# Fitting a nanobody to bacterial diacylglycerol kinase

An arginine on a surface loop marks this site on bacterial diacylglycerol kinase. Around it lie two aspartates and a spread of alanines, valines and prolines. The binder is a 115-residue nanobody, numbered sequentially rather than by an antibody scheme.

Target: MSEFEQATVVASRGDGTYDAAIVEGWDIAGNANGGYLIALAARAMTDAVERPPLSITAHYLSPGKVGPVTIDVDVVRAGRRMAVVRSTVASPEHGPVMALLGTFADQPAPEDAGPSVIAAAPPELPPIEQCVPAGPPVGMNDSGFGQRVVCSYHPDDTGFRSGNPTGTAVMRGWFEFADGTDVDAFGLLVALDAFAPVCFNREEFPPSWAPTLELTAHVRESPAPGPLRCVFRSRFIQNGMFEEDGEIWDSRGVLVAQSRQLALIPKPA

Starting binder: QVQLQESGGGLVQAGGSLRLSCAVSGIIFSELSLYWYRQAPGKQRELVAIILGNGVTIYADSAKGRFTISRDNTKNTVYLQMDNLKPEDTAVYYCNALYKLDQYWGQGTQVTVSS

The two are predicted to dock like this:
Amino acid sequence: MSEFEQATVVASRGDGTYDAAIVEGWDIAGNANGGYLIALAARAMTDAVERPPLSITAHYLSPGKVGPVTIDVDVVRAGRRMAVVRSTVASPEHGPVMALLGTFADQPAPEDAGPSVIAAAPPELPPIEQCVPAGPPVGMNDSGFGQRVVCSYHPDDTGFRSGNPTGTAVMRGWFEFADGTDVDAFGLLVALDAFAPVCFNREEFPPSWAPTLELTAHVRESPAPGPLRCVFRSRFIQNGMFEEDGEIWDSRGVLVAQSRQLALIPKPA
Amino acid sequence: QVQLQESGGGLVQAGGSLRLSCAVSGIIFSELSLYWYRQAPGKQRELVAIILGNGVTIYADSAKGRFTISRDNTKNTVYLQMDNLKPEDTAVYYCNALYKLDQYWGQGTQVTVSS
């Protein structure tokens, strides 16, 4: 098993509850990465309905600390192709961590897919070897997560790392797992939350802890092998909060995932 | 009444091995997820190894490659095999059992690794 697969194992109790753990090495400064938490819960939700994630909304209730968790899964509705599933992740020591609601479905057969309209293109990026691999932003502890994933930033988007914000709340780059594992539907949930908050490239928001309130992810297709092209942007920073929209494109140029999150702006250091 | 009793601790020289045991009574053992924690003096308790009800094992980075968690459902016992011990492994080791959100703890067994 890959490191990601090992870190997201779940054990069914047969009654809609699952034993799992938040695993060391998937945290940023002692708090589990939000996308990793969504992926962990999604494993249990998928197990319950035997269908991969299509859409998941997650509300982050408290920081996820390394240690045991219980994942409750409630199948709200199960149709022939689609199931609606809700879930909570809770720590016996620290209480509720995350609440989720999602739609789980197999991708339709090509003959049933209908017409496509793709009104966007993948972000333009240099080859990955000409991009800048990055761990956590300057001023944050590097703990385990930056050793599990590699985000290789467009060279023009790295100003936040050196205290020279670019002036634009956009980050483009490549995503891959550090151990070379191919990204699947669950790995896309990690990829959607793996990059630094794009607001760090604005002078007003120096890098600091910027907690996510809610993240909605859409898994649009299974990715082809290879590093993924990602772009994230924020357009609306107001009232102490920011949205961040994401797109992930695979090696074929296919849109494989989308997201929107709402988060609190970073506090001054 | 649920009881967890650790044994197998002691003094060992660096590079040596110990096997910890934790016997569980008063609850259906096969329904438990089982954990080993340790706490060194002046430090916070840290998770070392996990074995879930389906037999899947998970290890802290400090334990990978040196420690092995296992369970024997016929003896209601969880084990921690510790190899290539280092002085920084010196701690009280605690057995922990989890049934959903209900936790049960043993009293701990001292492991001391001399240089």

All structures here are models, and every effect on binding is computed from them rather than measured.

In the starting model, the arginine, target R13, meets binder E31, Y99 and K100. CDR2 lies over target V9, A11 and V23, while CDR3 reaches target P68, T70 and P92. Each candidate makes replacements in the running best, initially the starting binder.

## 1. S33E + N54S

The predicted affinity of the S33E + N54S variant comes out far behind the running best. Binder S33 in CDR1 originally hydrogen-bonds to target D19, and N54 in CDR2 rests against target A11. The candidate has no reliable pose, so its contacts are unknown. Glutamate beside an aspartate could be repulsive, but the two replacements cannot be separated.

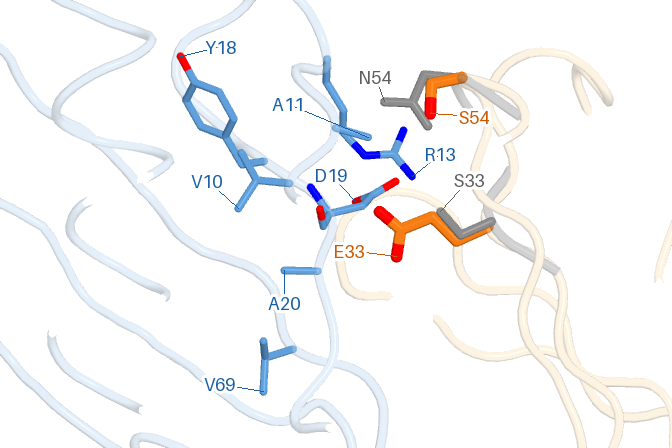
S33E + N54S overlaid on the earlier pose near target A11, R13 and D19, with old side chains gray, new ones orange and target residues blue. Throughout, dashed lines are the polar contacts of just the one model drawn; the text goes by what most predictions agree on, which may be fewer bonds.

## 2. S33Q + Q103H

Applied to the running best, S33Q + Q103H is predicted to disfavor binding strongly. Again the pose is uncertain. Glutamine is uncharged, so a shortage of room beside target D19 would fit both position 33 candidates better than repulsion alone. However, Q103H also alters a CDR3 contact with target P92 and may contribute.

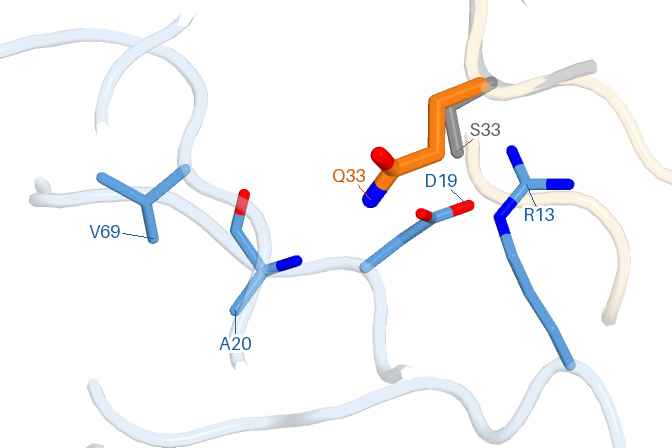
S33Q overlaid on the earlier pose near target R13, D19, A20 and V69.

## 3. Y35F

The Y35F variant's modelled binding outperforms the running best. Both rings at this CDR1 position lie against target P68, so the contacts alone do not explain the gain. Removing the hydroxyl may spare a polar group from burial in nonpolar surroundings. Y35F is carried forward.

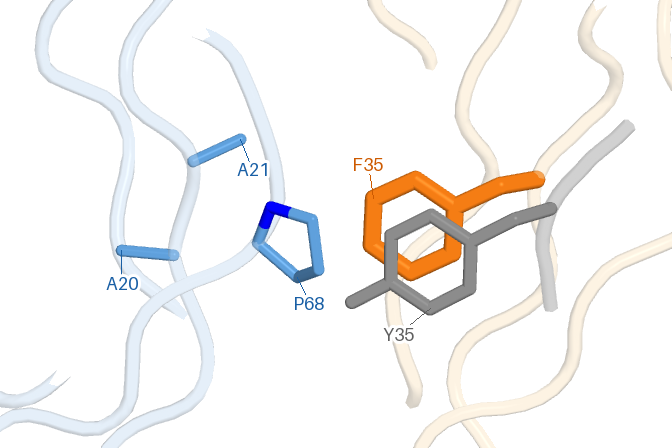
Y35F beside target A20, A21 and P68.

## 4. G53F

If G53F is introduced, binding is expected to improve. The CDR2 glycine only grazes target A11 and D19, whereas phenylalanine presses against both and reaches target S12 and R13. The ring plausibly fills empty space along the loop. Elsewhere, binder K100 gains contact with target T17, and binder N54 eases away from target A11. G53F joins Y35F in the running best.

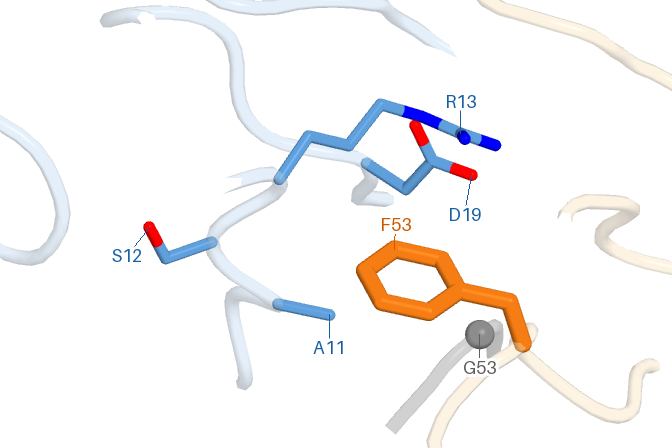
G53F with target A11, S12, R13 and D19.

## 5. K100R

The binder with K100R is a predicted hit comparable to the running best. In CDR3, K100 lies against target R13 and T17, forms a salt bridge with D15, and hydrogen-bonds through its backbone to T70. Arginine keeps the bridge and backbone bond and hydrogen-bonds to T17, but brings its charge close to R13. Gain and cost may cancel, and lysine stays.

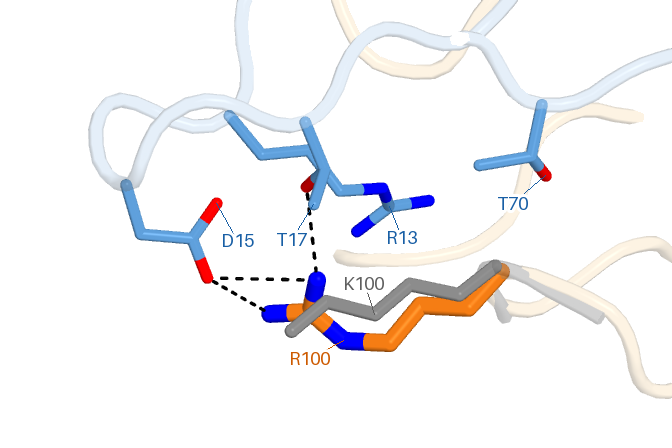
K100R among target R13, D15, T17 and T70.

## 6. K100S

Built from the running best, the K100S variant is predicted to be much the weaker binder. Serine retains the backbone bond to target T70 but loses the D15 salt bridge and the contacts with R13 and T17. Length, positive charge or both appear to matter.

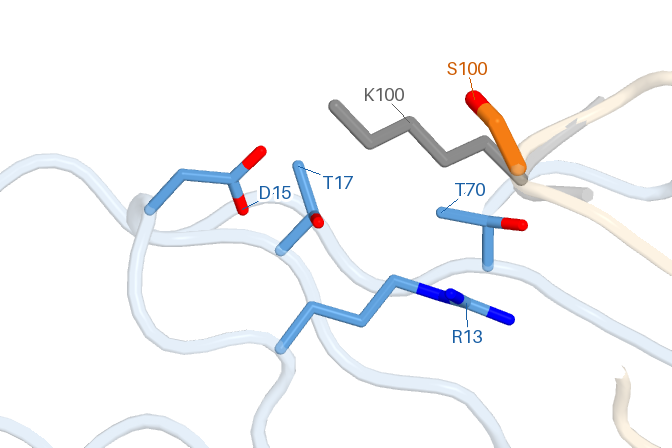
K100S with target R13, D15, T17 and T70.

## 7. L52Y

Set against the running best, the computed affinity of L52Y comes out even. Leucine at this CDR2 position contacts target A11. Tyrosine adds D19 and A20 and hydrogen-bonds to the A21 backbone, while binder V56 loses target V9. The ring evidently fits, but its wider reach brings no net gain, and leucine remains.

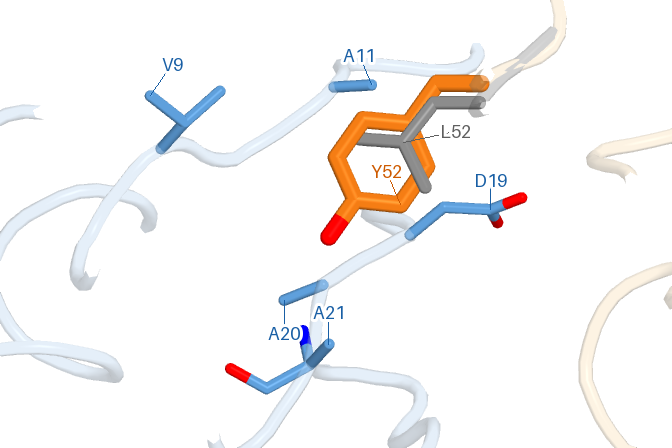
L52Y near target V9, A11, D19, A20 and A21.

## 8. I58S

Applied to the running best, I58S heavily disfavors binding in the model. The CDR2 isoleucine sits against target V23, while serine only brushes V23 and Q6. Losing nonpolar contact with the valine is a likely cost.

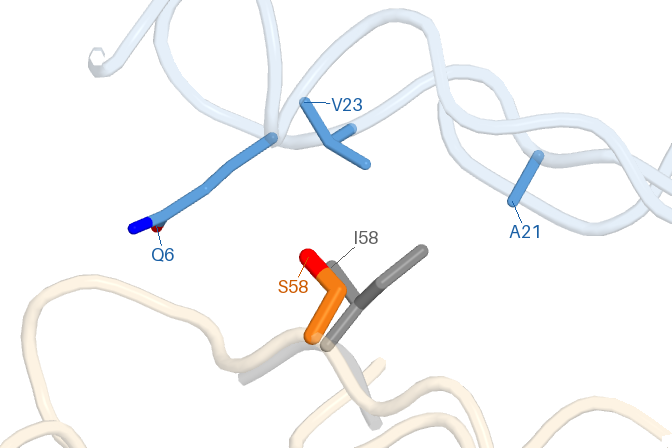
I58S beside target Q6, A21 and V23.

## 9. N54A

The N54A variant's predicted binding underperforms the running best. Asparagine and alanine both make only glancing contact with target A11, which leaves the decline unexplained. Asparagine may help shape the CDR2 turn.

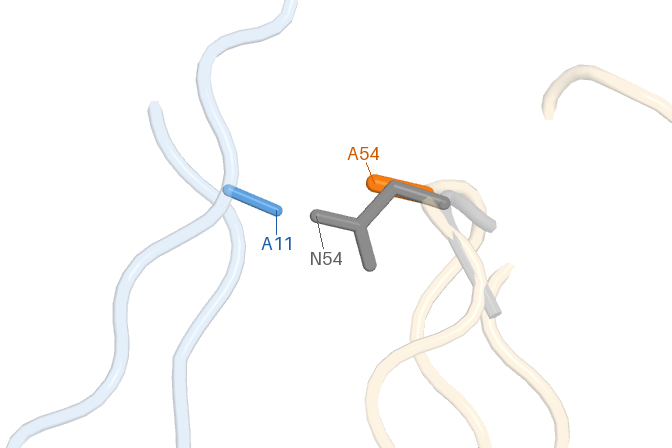
N54A next to target A11.

## 10. L32D

If L32D is introduced, binding is expected to weaken sharply. Both residues hardly meet target R13, and aspartate forms no salt bridge with it. The contacts offer no explanation, though leucine might support CDR1 from within.

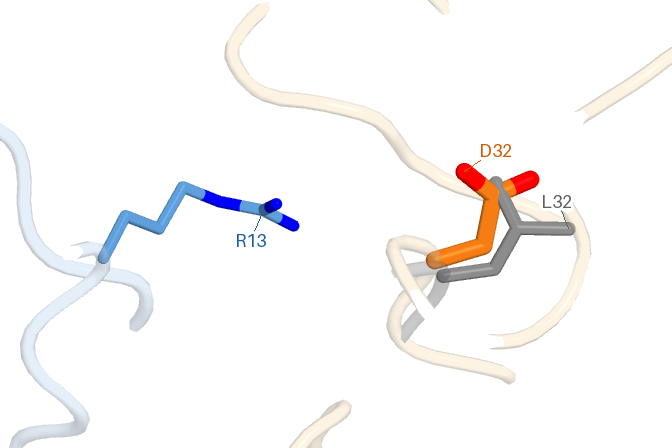
L32D near target R13.

## 11. L52V

With L52V, the binder is predicted to be a far weaker hit than the running best. Leucine contacts target A11, but the valine candidate cannot be placed with confidence. Since the larger tyrosine is tolerated, valine may be too short, or its branching near the backbone may be awkward.

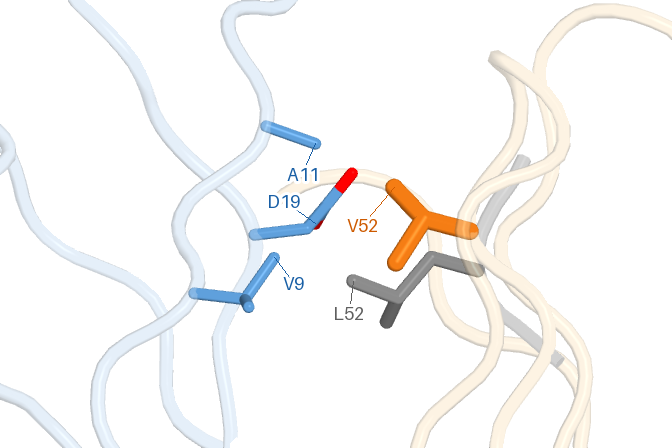
L52V with target V9, A11 and D19.

## 12. K100G

The K100G variant, built from the running best, is modelled as by far the weaker binder. Like serine, glycine keeps only the backbone bond to target T70, giving up R13, T17 and D15. The candidates at this position together suggest a need for a long, positive side chain.

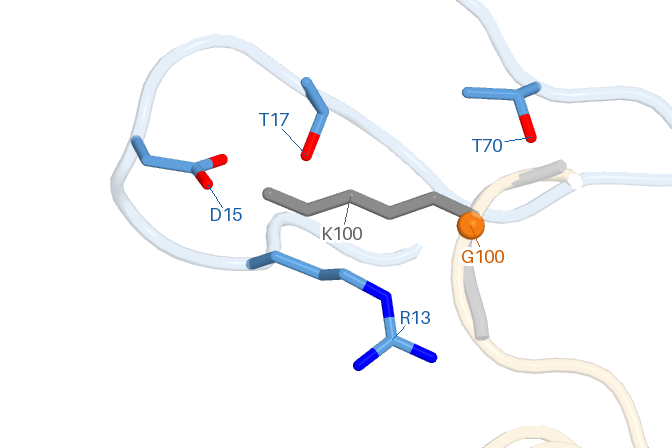
K100G with target R13, D15, T17 and T70.

## 13. I58T + L98R

The predicted affinity of I58T + L98R falls far behind the running best. Threonine preserves the contact with target V23. In CDR3, L98 lies against target P68 and P92. Arginine keeps P68, trades P92 for V69, forms a salt bridge with D19, and hydrogen-bonds to T70 and the A20 and V69 backbones. Burying a charge may cost more than these bonds return, but the more polar threonine could also be responsible.

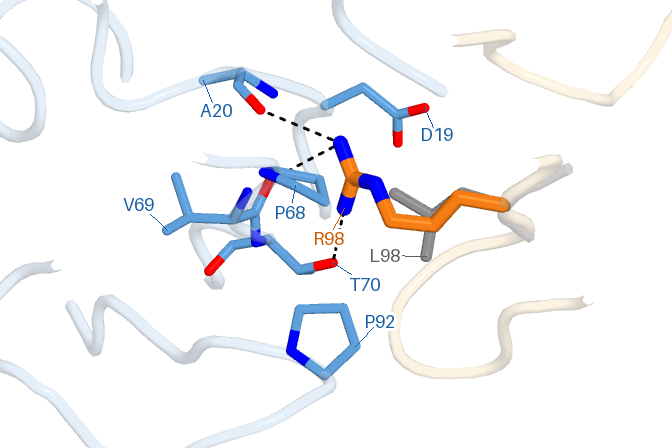
L98R among target D19, A20, P68, V69, T70 and P92.

## 14. L52F + L98V

Applied to the running best, L52F + L98V is predicted to favor binding. Phenylalanine extends position 52 from target A11 to V9, D19 and A20, while valine keeps target P68 and releases P92. Binder K64 gains a hydrogen bond to target Q6, V56 loses target V9, and K100 loses its backbone bond to target T70. Broader nonpolar coverage may help, but neither replacement is tested alone. Both are carried forward.

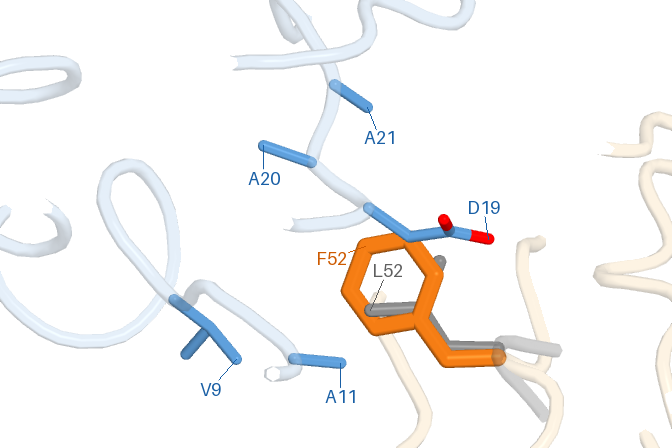
L52F against target V9, A11, D19, A20 and A21.

## 15. F53L + Y99K

In modelled binding, F53L + Y99K underperforms the running best. Leucine keeps target R13 and D19 but loses A11. In CDR3, Y99 lies against target R13, which lysine scarcely reaches. New contacts from binder F35 to target A21 and binder V56 to target V9 do not make up the difference. Either lost ring could matter, and both are retained.

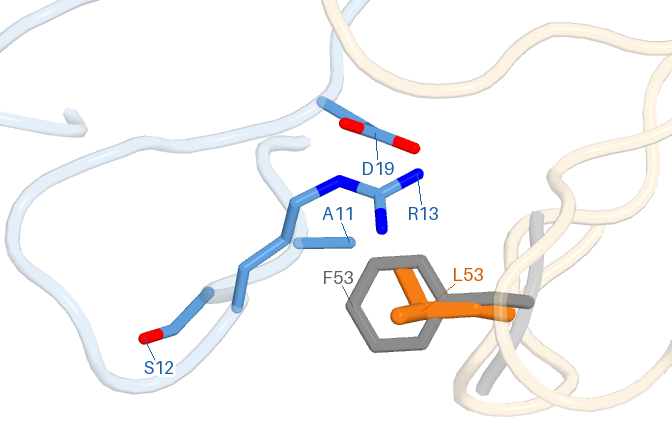
F53L with target A11, S12, R13 and D19.

## 16. L101W

If L101W is introduced, binding is expected to stay about the same. The CDR3 leucine contacts target T70, A90 and P92. Tryptophan keeps T70 and exchanges the others for T17, and binder K100 regains its backbone bond to T70. This looks like an even trade, so leucine stays.

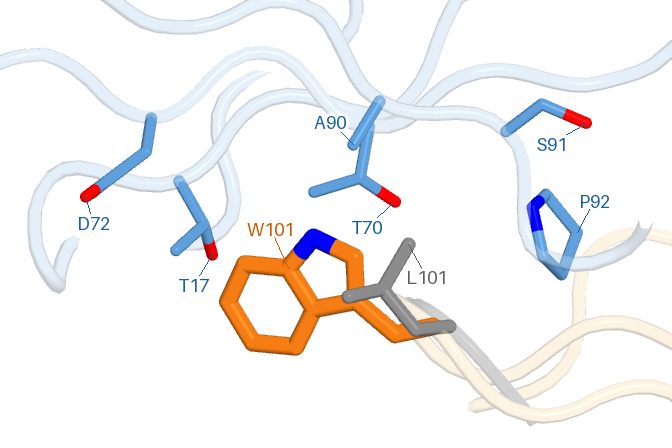
L101W near target T17, T70, A90 and P92.

## What the target wants

The best design is candidate 14, carrying Y35F + L52F + G53F + L98V. Its interface is modelled confidently, and its predicted binding is far better than that of the starting binder.

Final binder: QVQLQESGGGLVQAGGSLRLSCAVSGIIFSELSLFWYRQAPGKQRELVAIIFFNGVTIYADSAKGRFTISRDNTKNTVYLQMDNLKPEDTAVYYCNAVYKLDQYWGQGTQVTVSS

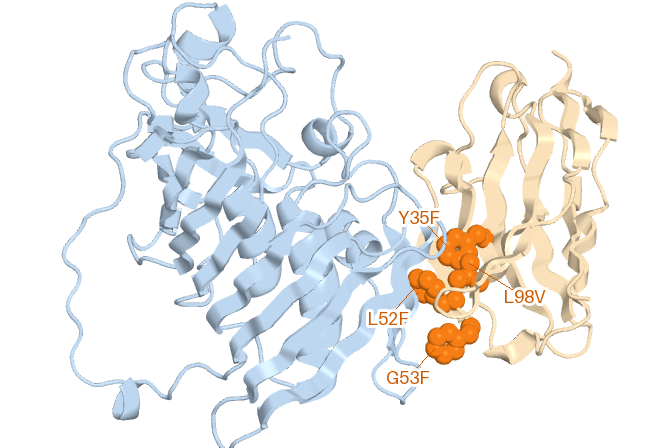
The final complex, with the target pale blue, the binder pale orange and side chains that differ from the start as orange spheres.

The predictions favor aromatic cover around target A11 and R13, supplied by binder F52, F53 and Y99, and phenylalanine over tyrosine at binder position 35 against target P68. Position 100 needs a long positive side chain, lysine or arginine, to reach target D15. Nonpolar residues suit positions 98 and 101, although valine at 98 is supported only alongside F52. Small S33 is best kept beside target D19. At the edges, framework R45 and D61 form untested salt bridges with target E93 and R148.

The predictions argue against short residues at 100, valine at 52, serine at 58, aspartate at 32 and alanine at 54, even where the original residue has little target contact. Paired replacements also cast doubt on longer side chains at 33 and arginine at 98. Overall, the models favor filling space with nonpolar rings while preserving the salt bridge to target D15.